Biochemist: What stands out at this site is an aspartate in a loop of the target, met by an arginine from the antibody's heavy chain. The target is a DUF952 domain-containing protein from Nitriliruptor, and the binder is an antibody Fv. These are the sequences we start from.
Target: MLVEQPVTPILHIAVATEWEAAGSSYAPPAFTEDGFVHCSAPHQIATVADARFAGREDLVVLTIDSTRLTAPVVWEDLADEGQQFPHVYGPIDRTAVLEARPYRPGPDGRFPRPL
Starting binder, heavy-chain then light-chain: VH: QVQLTESGPGLVAPSQSLSITCTVSGFPLSSYWMHWVRQPPGKGLEWLVVILTIGITSYNSALKSRLSISKDNSKSQVFLKMNSLQTDDTAMYYCARNESFKYWGQGTTLTVSS VL: DIELTQSPATLSVTPGDSVSLSCRASQSSTNNLHWYQQKSHESPRLLIKYRSTLASGIPSRFSGSGSGTDFTLSINSVETEDFGMYFCQQSRNFLWTFGGGTKLEIK
What else lies around that aspartate?

Structural biologist: Counting sequentially along each chain, it is target Asp80, and the arginine is heavy-chain Arg97. Nearby are the target's greasy Phe36 and Leu78, polar Tyr89, and more acids: Glu33, Asp34, Glu76, Asp77 and Glu81. The heavy-chain covers most of this, while the light-chain reaches Glu33 to Gly35 and Ala79. Every structure and every effect on binding we discuss is a computed score or model, not a laboratory measurement.

Biochemist: Begin with that arginine, which forms a salt bridge with target Asp80. Could you kindly advise me whether heavy-chain p.Arg97Tyr weakens or strengthens the binder's predicted grip on the target?

Structural biologist: It weakens it, by prediction, so the starting binder remains the working design. Tyr97 still hydrogen-bonds to Asp80, but the salt bridge is gone. The likely reason is charge: tyrosine is neutral, and Asp80 is negative.

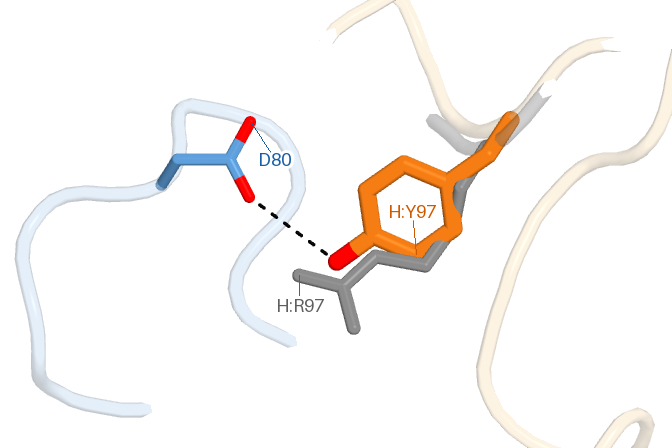
Heavy-chain p.Arg97Tyr beside target Asp80, with the old side chain in gray, the new one in orange and the target residue in blue. In every panel, a dashed line is a polar contact in that particular model; the description keeps to bonds found in a majority of the models.

Biochemist: Next door, heavy-chain Asn98 hydrogen-bonds to the backbone of target Asp77 and to Asp80, and packs against Leu78 and Asp80. True or false: relative to the working design, heavy-chain p.Asn98Gly is predicted to favor binding to the target?

Structural biologist: False; it is predicted to disfavor binding, and by a wide margin. The working design stands. The model can't place Gly98 with confidence, so I can't list new contacts. Glycine has no side chain to replace what asparagine offered, which probably accounts for much of the loss.

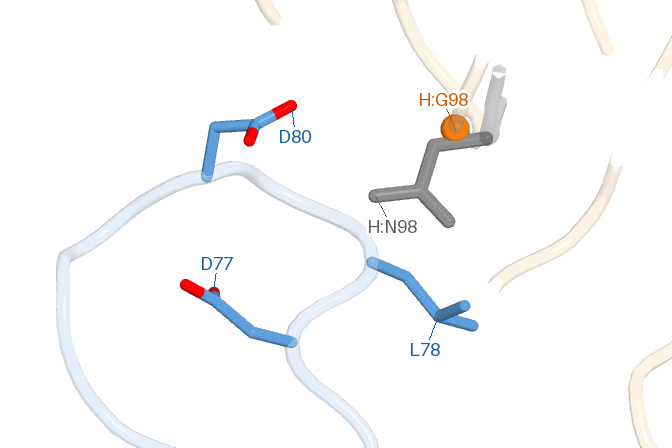
Heavy-chain p.Asn98Gly, shown with target Asp77, Leu78 and Asp80.

Biochemist: Now a candidate with two light-chain replacements, p.Ser91His and p.Phe94Lys. Ser91 has no lasting contact with the target, while Phe94 packs against target Asp34 and Gly35. Is this pair something I'd regret ordering, binding-wise, if the predictions hold?

Structural biologist: No, it is predicted to improve binding, and both replacements enter the working design. His91 still makes no stable contact, and Lys94 only grazes target Glu33 and Gly35. Elsewhere, heavy-chain Glu99 now packs on Leu78. A positive lysine plausibly suits the acidic patch of Glu33 and Asp34 better than phenylalanine does, but the two changes were never separated.

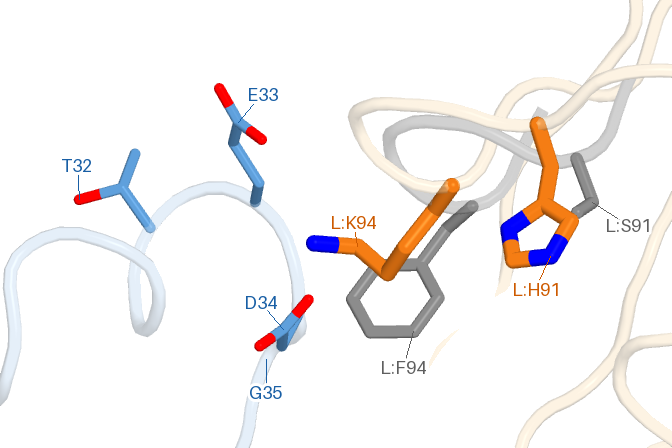
Light-chain p.Phe94Lys and p.Ser91His, shown with target Thr32, Glu33, Asp34 and Gly35.

Biochemist: Another pair, this time heavy-chain p.Ser31Thr and p.Lys102Ser. Ser31 lightly touches target Trp75 and Glu76, and Lys102 packs on Asp80. How's predicted binding affected by the two together?

Structural biologist: It isn't, really; the prediction is about level, and neither replacement is kept. Thr31 makes the same light contacts and adds Val74. Ser102 still packs on Asp80 and also hydrogen-bonds to it. Both new side chains are polar and keep their neighbors, which may be why little changes.

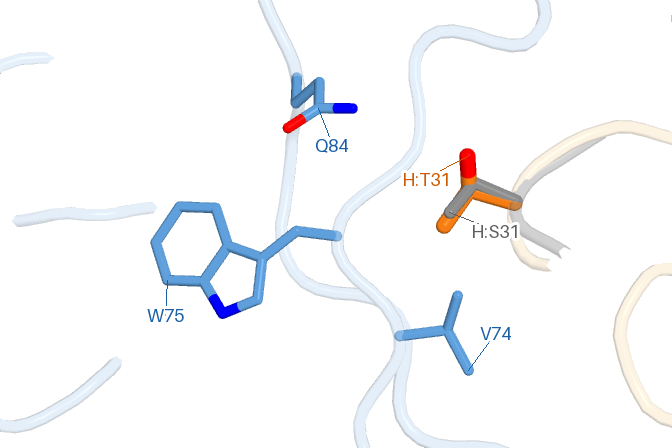
Heavy-chain p.Ser31Thr, shown with target Val74, Trp75 and Gln84.

Biochemist: Back to Asn98, with its contacts to Asp77, Leu78 and Asp80, now changed along with its neighbor. Glu99 packs on target Leu78 and pairs with it backbone to backbone. Does combining heavy-chain p.Asn98Tyr with p.Glu99Phe disrupt the binder's predicted association with the target?

Structural biologist: Yes, association is predicted to be disrupted, severely, and the working design is unchanged. Neither new residue is placed with confidence. Two bulky aromatics may simply be too large for this stretch of the loop, though the pair doesn't tell us which one does the harm.

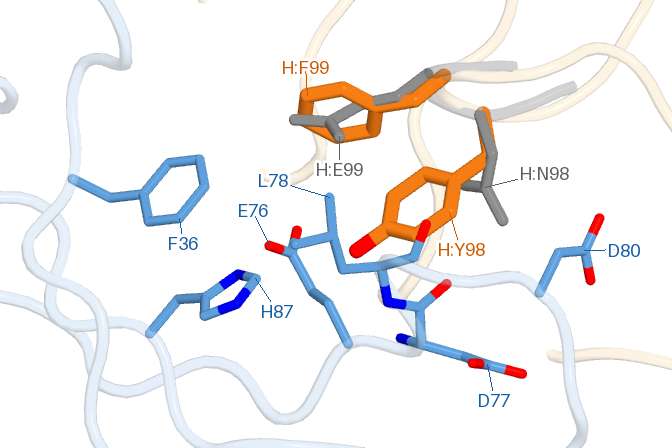
Heavy-chain p.Asn98Tyr and p.Glu99Phe, shown with target Phe36, Glu76, Asp77, Leu78, Asp80 and His87.

Biochemist: One position along, heavy-chain Ser100 only brushes target Leu78, Ala79 and Asp80. Does heavy-chain p.Ser100Arg do anything to predicted binding at all?

Structural biologist: Yes, it is predicted to weaken it, so serine stays. On paper Arg100 looks productive: it packs on Ala79, hydrogen-bonds to that residue's backbone and forms a salt bridge with target Glu81. Yet light-chain Lys49 loses its hydrogen bond to Ala79's backbone, and light-chain Tyr50 no longer packs there. The large arginine probably takes space those neighbors were using.

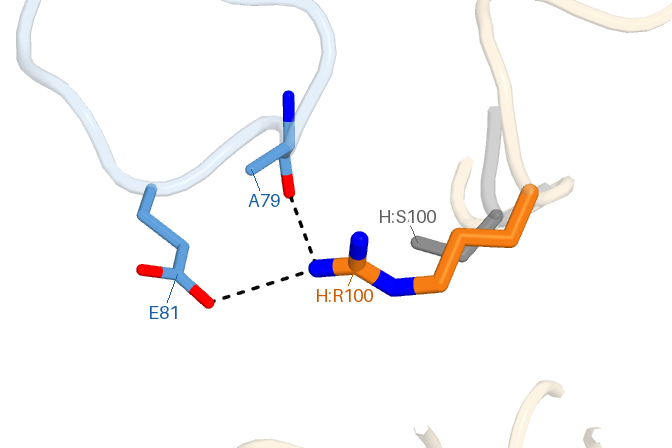
Heavy-chain p.Ser100Arg, shown with target Ala79 and Glu81.

Biochemist: Then the same serine, with its same faint contacts, made smaller. Could you kindly advise me whether heavy-chain p.Ser100Ala weakens or strengthens the predicted grip?

Structural biologist: Neither; the grip is predicted to be essentially unchanged, and the working design keeps Ser100. Ala100 just grazes Asp80. Both residues are small and touch the target little, so there was probably not much to lose.

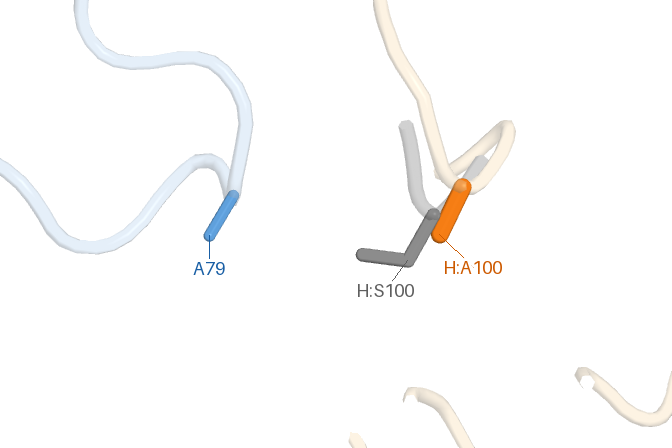
Heavy-chain p.Ser100Ala, shown with target Ala79.

Biochemist: On the light-chain, Asn93 packs against target Glu33. True or false: relative to the working design, light-chain p.Asn93Leu is predicted to favor binding?

Structural biologist: True, and Leu93 joins the working design. It packs on target Thr32, and its backbone hydrogen-bonds to Glu33. Leucine's greasier side chain may be better matched to contact with Thr32 than asparagine's polar one.

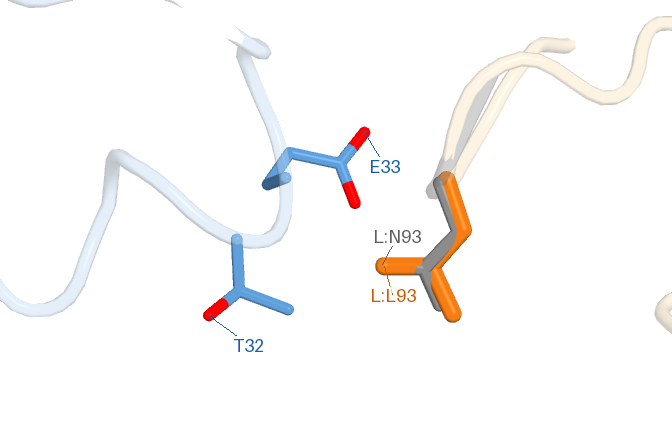
Light-chain p.Asn93Leu, shown with target Thr32 and Glu33.

Biochemist: With Leu93 in place, I'd like to revisit heavy-chain Ser100, still only skimming Leu78, Ala79 and Asp80. Is heavy-chain p.Ser100Arg something I'd regret ordering on this new background, as far as predicted binding goes?

Structural biologist: Probably; binding is again predicted to get worse, and the replacement is dropped. Arg100 packs on Ala79 and hydrogen-bonds to its backbone, this time without the salt bridge to Glu81. Lys49 and Tyr50 of the light-chain lose their Ala79 contacts once more, and heavy-chain Glu99 loses its backbone pairing with Leu78. Crowding by a large side chain remains the likeliest reading.

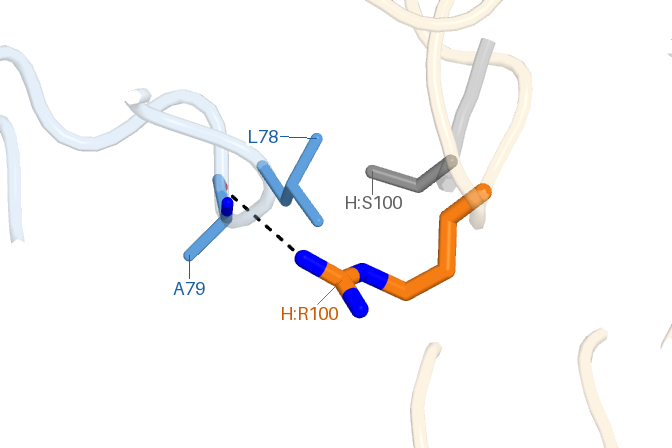
Heavy-chain p.Ser100Arg on the later background, shown with target Leu78 and Ala79.

Biochemist: The next candidate changes both chains: heavy-chain p.Tyr103Gly and light-chain p.Arg92Ser. Tyr103 packs on target Asp80, and Arg92 packs on target Glu33. How's predicted binding affected?

Structural biologist: Negatively, and strongly so in the prediction; neither is carried forward. Gly103 has no lasting contact, and Ser92 just skims Glu33. Heavy-chain Phe101 picks up Ala79, but Lys49 and Tyr50 lose it, and Leu93 comes off Thr32. Both replacements trade a large side chain for a small one, which probably costs contact, but the blame can't be divided between them.

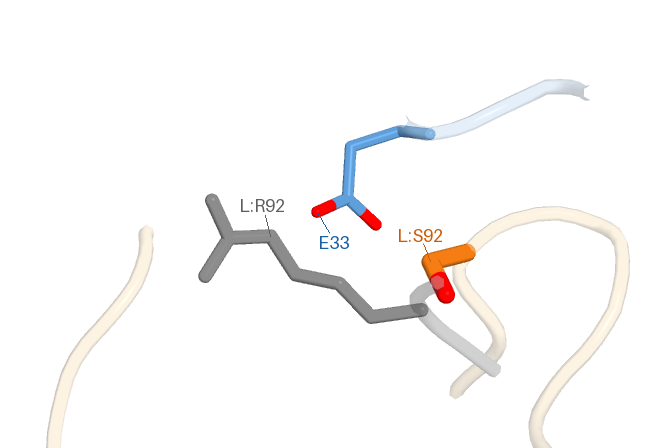
Light-chain p.Arg92Ser, shown with target Glu33.

Biochemist: Heavy-chain Thr53 packs on target Val74 and hydrogen-bonds to Glu76. Does heavy-chain p.Thr53Ile disrupt the predicted association with the target?

Structural biologist: Yes, association is predicted to be badly disrupted, and threonine stays. Ile53 packs on both Val74 and Glu76 but has lost the hydrogen bond. Heavy-chain Trp33 gains one to Glu76, evidently without making up the difference, and Leu93 leaves Thr32. Isoleucine's side chain can't hydrogen-bond, a likely handicap beside an acid.

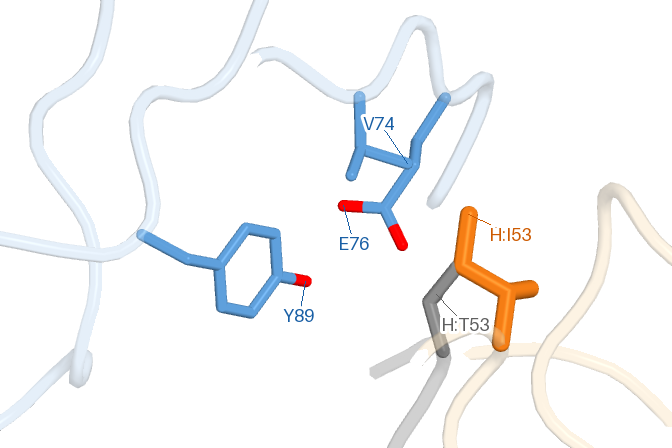
Heavy-chain p.Thr53Ile, shown with target Val74, Glu76 and Tyr89.

Biochemist: Light-chain Tyr50 packs on target Ala79. Does light-chain p.Tyr50Asp do anything to predicted binding at all?

Structural biologist: Yes, it is predicted to weaken it, so Tyr50 is retained. Asp50 holds no stable contact. Light-chain Asn32 gains a hydrogen bond to Glu33, while Glu99 loses its backbone pairing with Leu78. Aspartate is smaller than tyrosine and brings negative charge to an already acidic site, so a poorer fit is a reasonable inference.

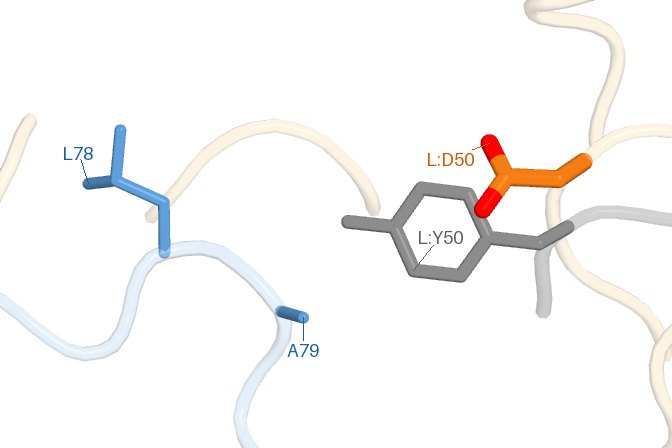
Light-chain p.Tyr50Asp, shown with target Leu78 and Ala79.

Biochemist: Heavy-chain Trp33 packs on target Phe36 and Leu78 and hydrogen-bonds to Tyr89. Could you kindly advise me whether heavy-chain p.Trp33Phe weakens or strengthens the predicted grip?

Structural biologist: It weakens it, with a large predicted loss, and the working design keeps tryptophan. Phe33 still packs on Phe36 and Leu78, but the hydrogen bond to Tyr89 is gone. Light-chain Lys94 also loses hydrogen bonds to the backbones of Glu33 and Asp34. Phenylalanine is aromatic too, but it is smaller and its side chain can't hydrogen-bond, which probably matters here.

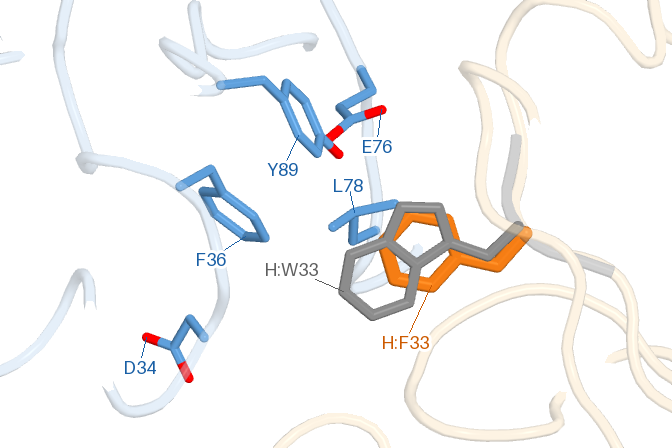
Heavy-chain p.Trp33Phe, shown with target Asp34, Phe36, Glu76, Leu78 and Tyr89.

Biochemist: Heavy-chain Glu99 now gets a change of its own. It packs on target Leu78 and pairs with it through the backbone. True or false: relative to the working design, heavy-chain p.Glu99His is predicted to favor binding?

Structural biologist: True, and His99 becomes part of the working design. It packs on Leu78 but loses the backbone pairing. Heavy-chain Ser31 now hydrogen-bonds to Trp75's backbone and to Gln84, and pairs backbone to backbone with Asp77. In exchange, Lys102 leaves Asp80, and Lys49 loses both Ala79 and Glu81. Removing a negative charge from a loop that faces target acids is a plausible cause.

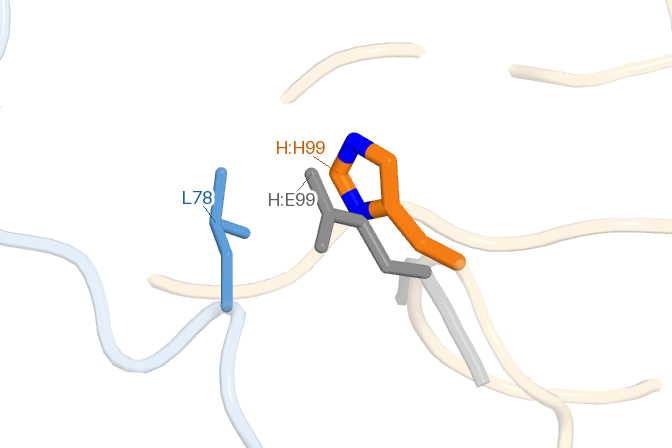
Heavy-chain p.Glu99His, shown with target Leu78.

Biochemist: Light-chain Arg92 now only grazes target Glu33. Is light-chain p.Arg92Pro something I'd regret ordering, judging by predicted binding?

Structural biologist: Probably; binding is predicted to get much worse, and arginine stays. Pro92 grazes Glu33 just as lightly, so the contacts at this position don't explain the size of the drop. Lys49 regains Ala79 and Glu81, but Ser31 loses Asp77 and Gln84, and heavy-chain Tyr32 loses its hydrogen bond to Asp77. Giving up a positive charge near Glu33 may be part of it.

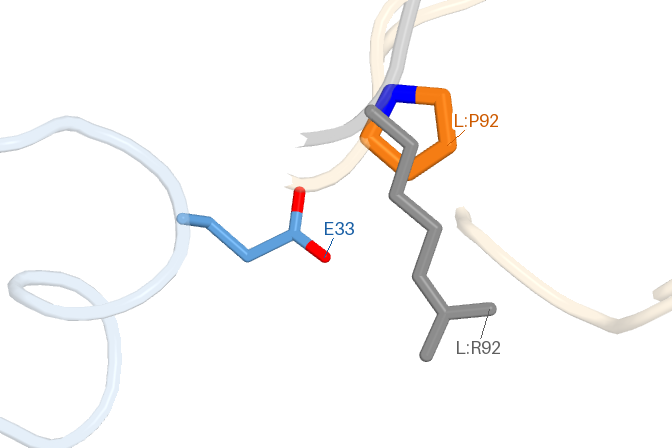
Light-chain p.Arg92Pro, shown with target Glu33.

Biochemist: One more heavy-chain pair: p.Tyr32Phe with p.His99Phe. Tyr32 hydrogen-bonds to target Asp77 and packs on it, and His99 packs on Leu78. How's predicted binding affected?

Structural biologist: Negatively, by prediction, so both are left out. Phe32 merely skims Leu78 and Asp80. Phe99 packs on Phe36 and Leu78 and restores the backbone pairing with Leu78, yet Ser31 loses all three of its hydrogen bonds. Phenylalanine can't replace Tyr32's hydrogen bond to Asp77, a likely part of the cost, though the pair leaves each share unknown.

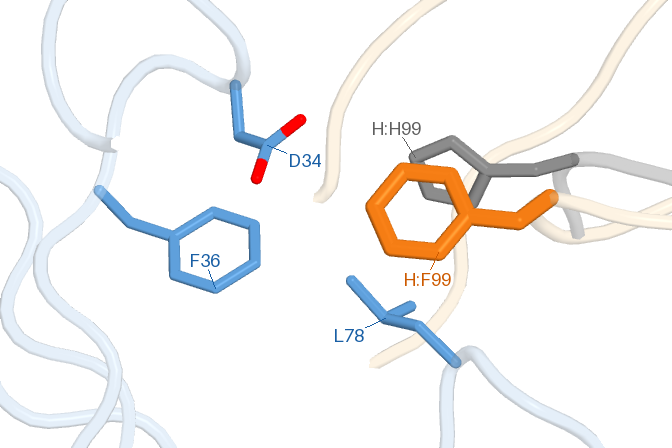
Heavy-chain p.His99Phe, shown with target Asp34, Phe36 and Leu78.

Biochemist: So where does the working design end up?

Structural biologist: The overall best carries light-chain Ser91His, Asn93Leu and Phe94Lys plus heavy-chain Glu99His, and is predicted to bind far better than the starting binder.
Final binder, heavy-chain then light-chain: VH: QVQLTESGPGLVAPSQSLSITCTVSGFPLSSYWMHWVRQPPGKGLEWLVVILTIGITSYNSALKSRLSISKDNSKSQVFLKMNSLQTDDTAMYYCARNHSFKYWGQGTTLTVSS VL: DIELTQSPATLSVTPGDSVSLSCRASQSSTNNLHWYQQKSHESPRLLIKYRSTLASGIPSRFSGSGSGTDFTLSINSVETEDFGMYFCQQHRLKLWTFGGGTKLEIK

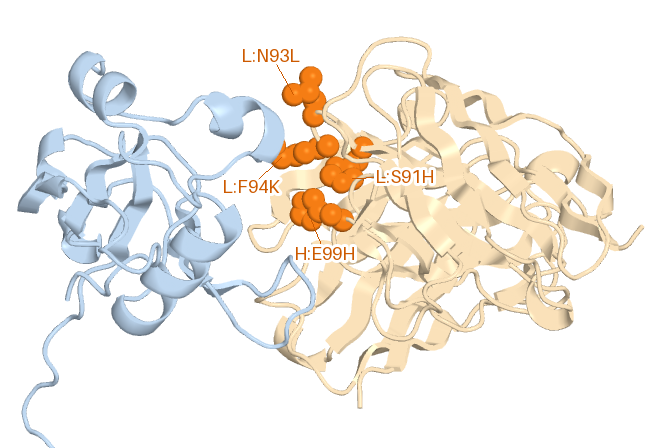
The whole final complex, with the target in pale blue, the binder in pale orange and the side chains that differ from the start as orange spheres.

Biochemist: What, then, does this target want from a binder?

Structural biologist: The predictions favor a heavy-chain that answers both the acids and the greasy patch. Position 97 wants a positive charge for Asp80. Position 33 wants tryptophan, which covers Phe36 and Leu78 and can also hydrogen-bond. Position 53 wants a small polar side chain near Glu76, not a purely greasy one. Asparagine is favored at 98: glycine fails alone, and tyrosine fails in a pair. At 99, histidine is preferred to glutamate, while phenylalanine appears only in losing pairs. Position 100 should stay small.

Biochemist: And the light-chain?

Structural biologist: Leucine is favored at 93 and an aromatic at 50, where aspartate does worse. Arginine at 92 looks worth keeping, since proline fails alone and serine fails in a pair. Lysine at 94 is promising near Glu33 and Asp34, but its benefit can't be separated from that of His91. Above all, the predictions advise against adding negative charge, giving up hydrogen bonds to the target's acids, or crowding Ala79, even when the newcomer makes attractive contacts of its own.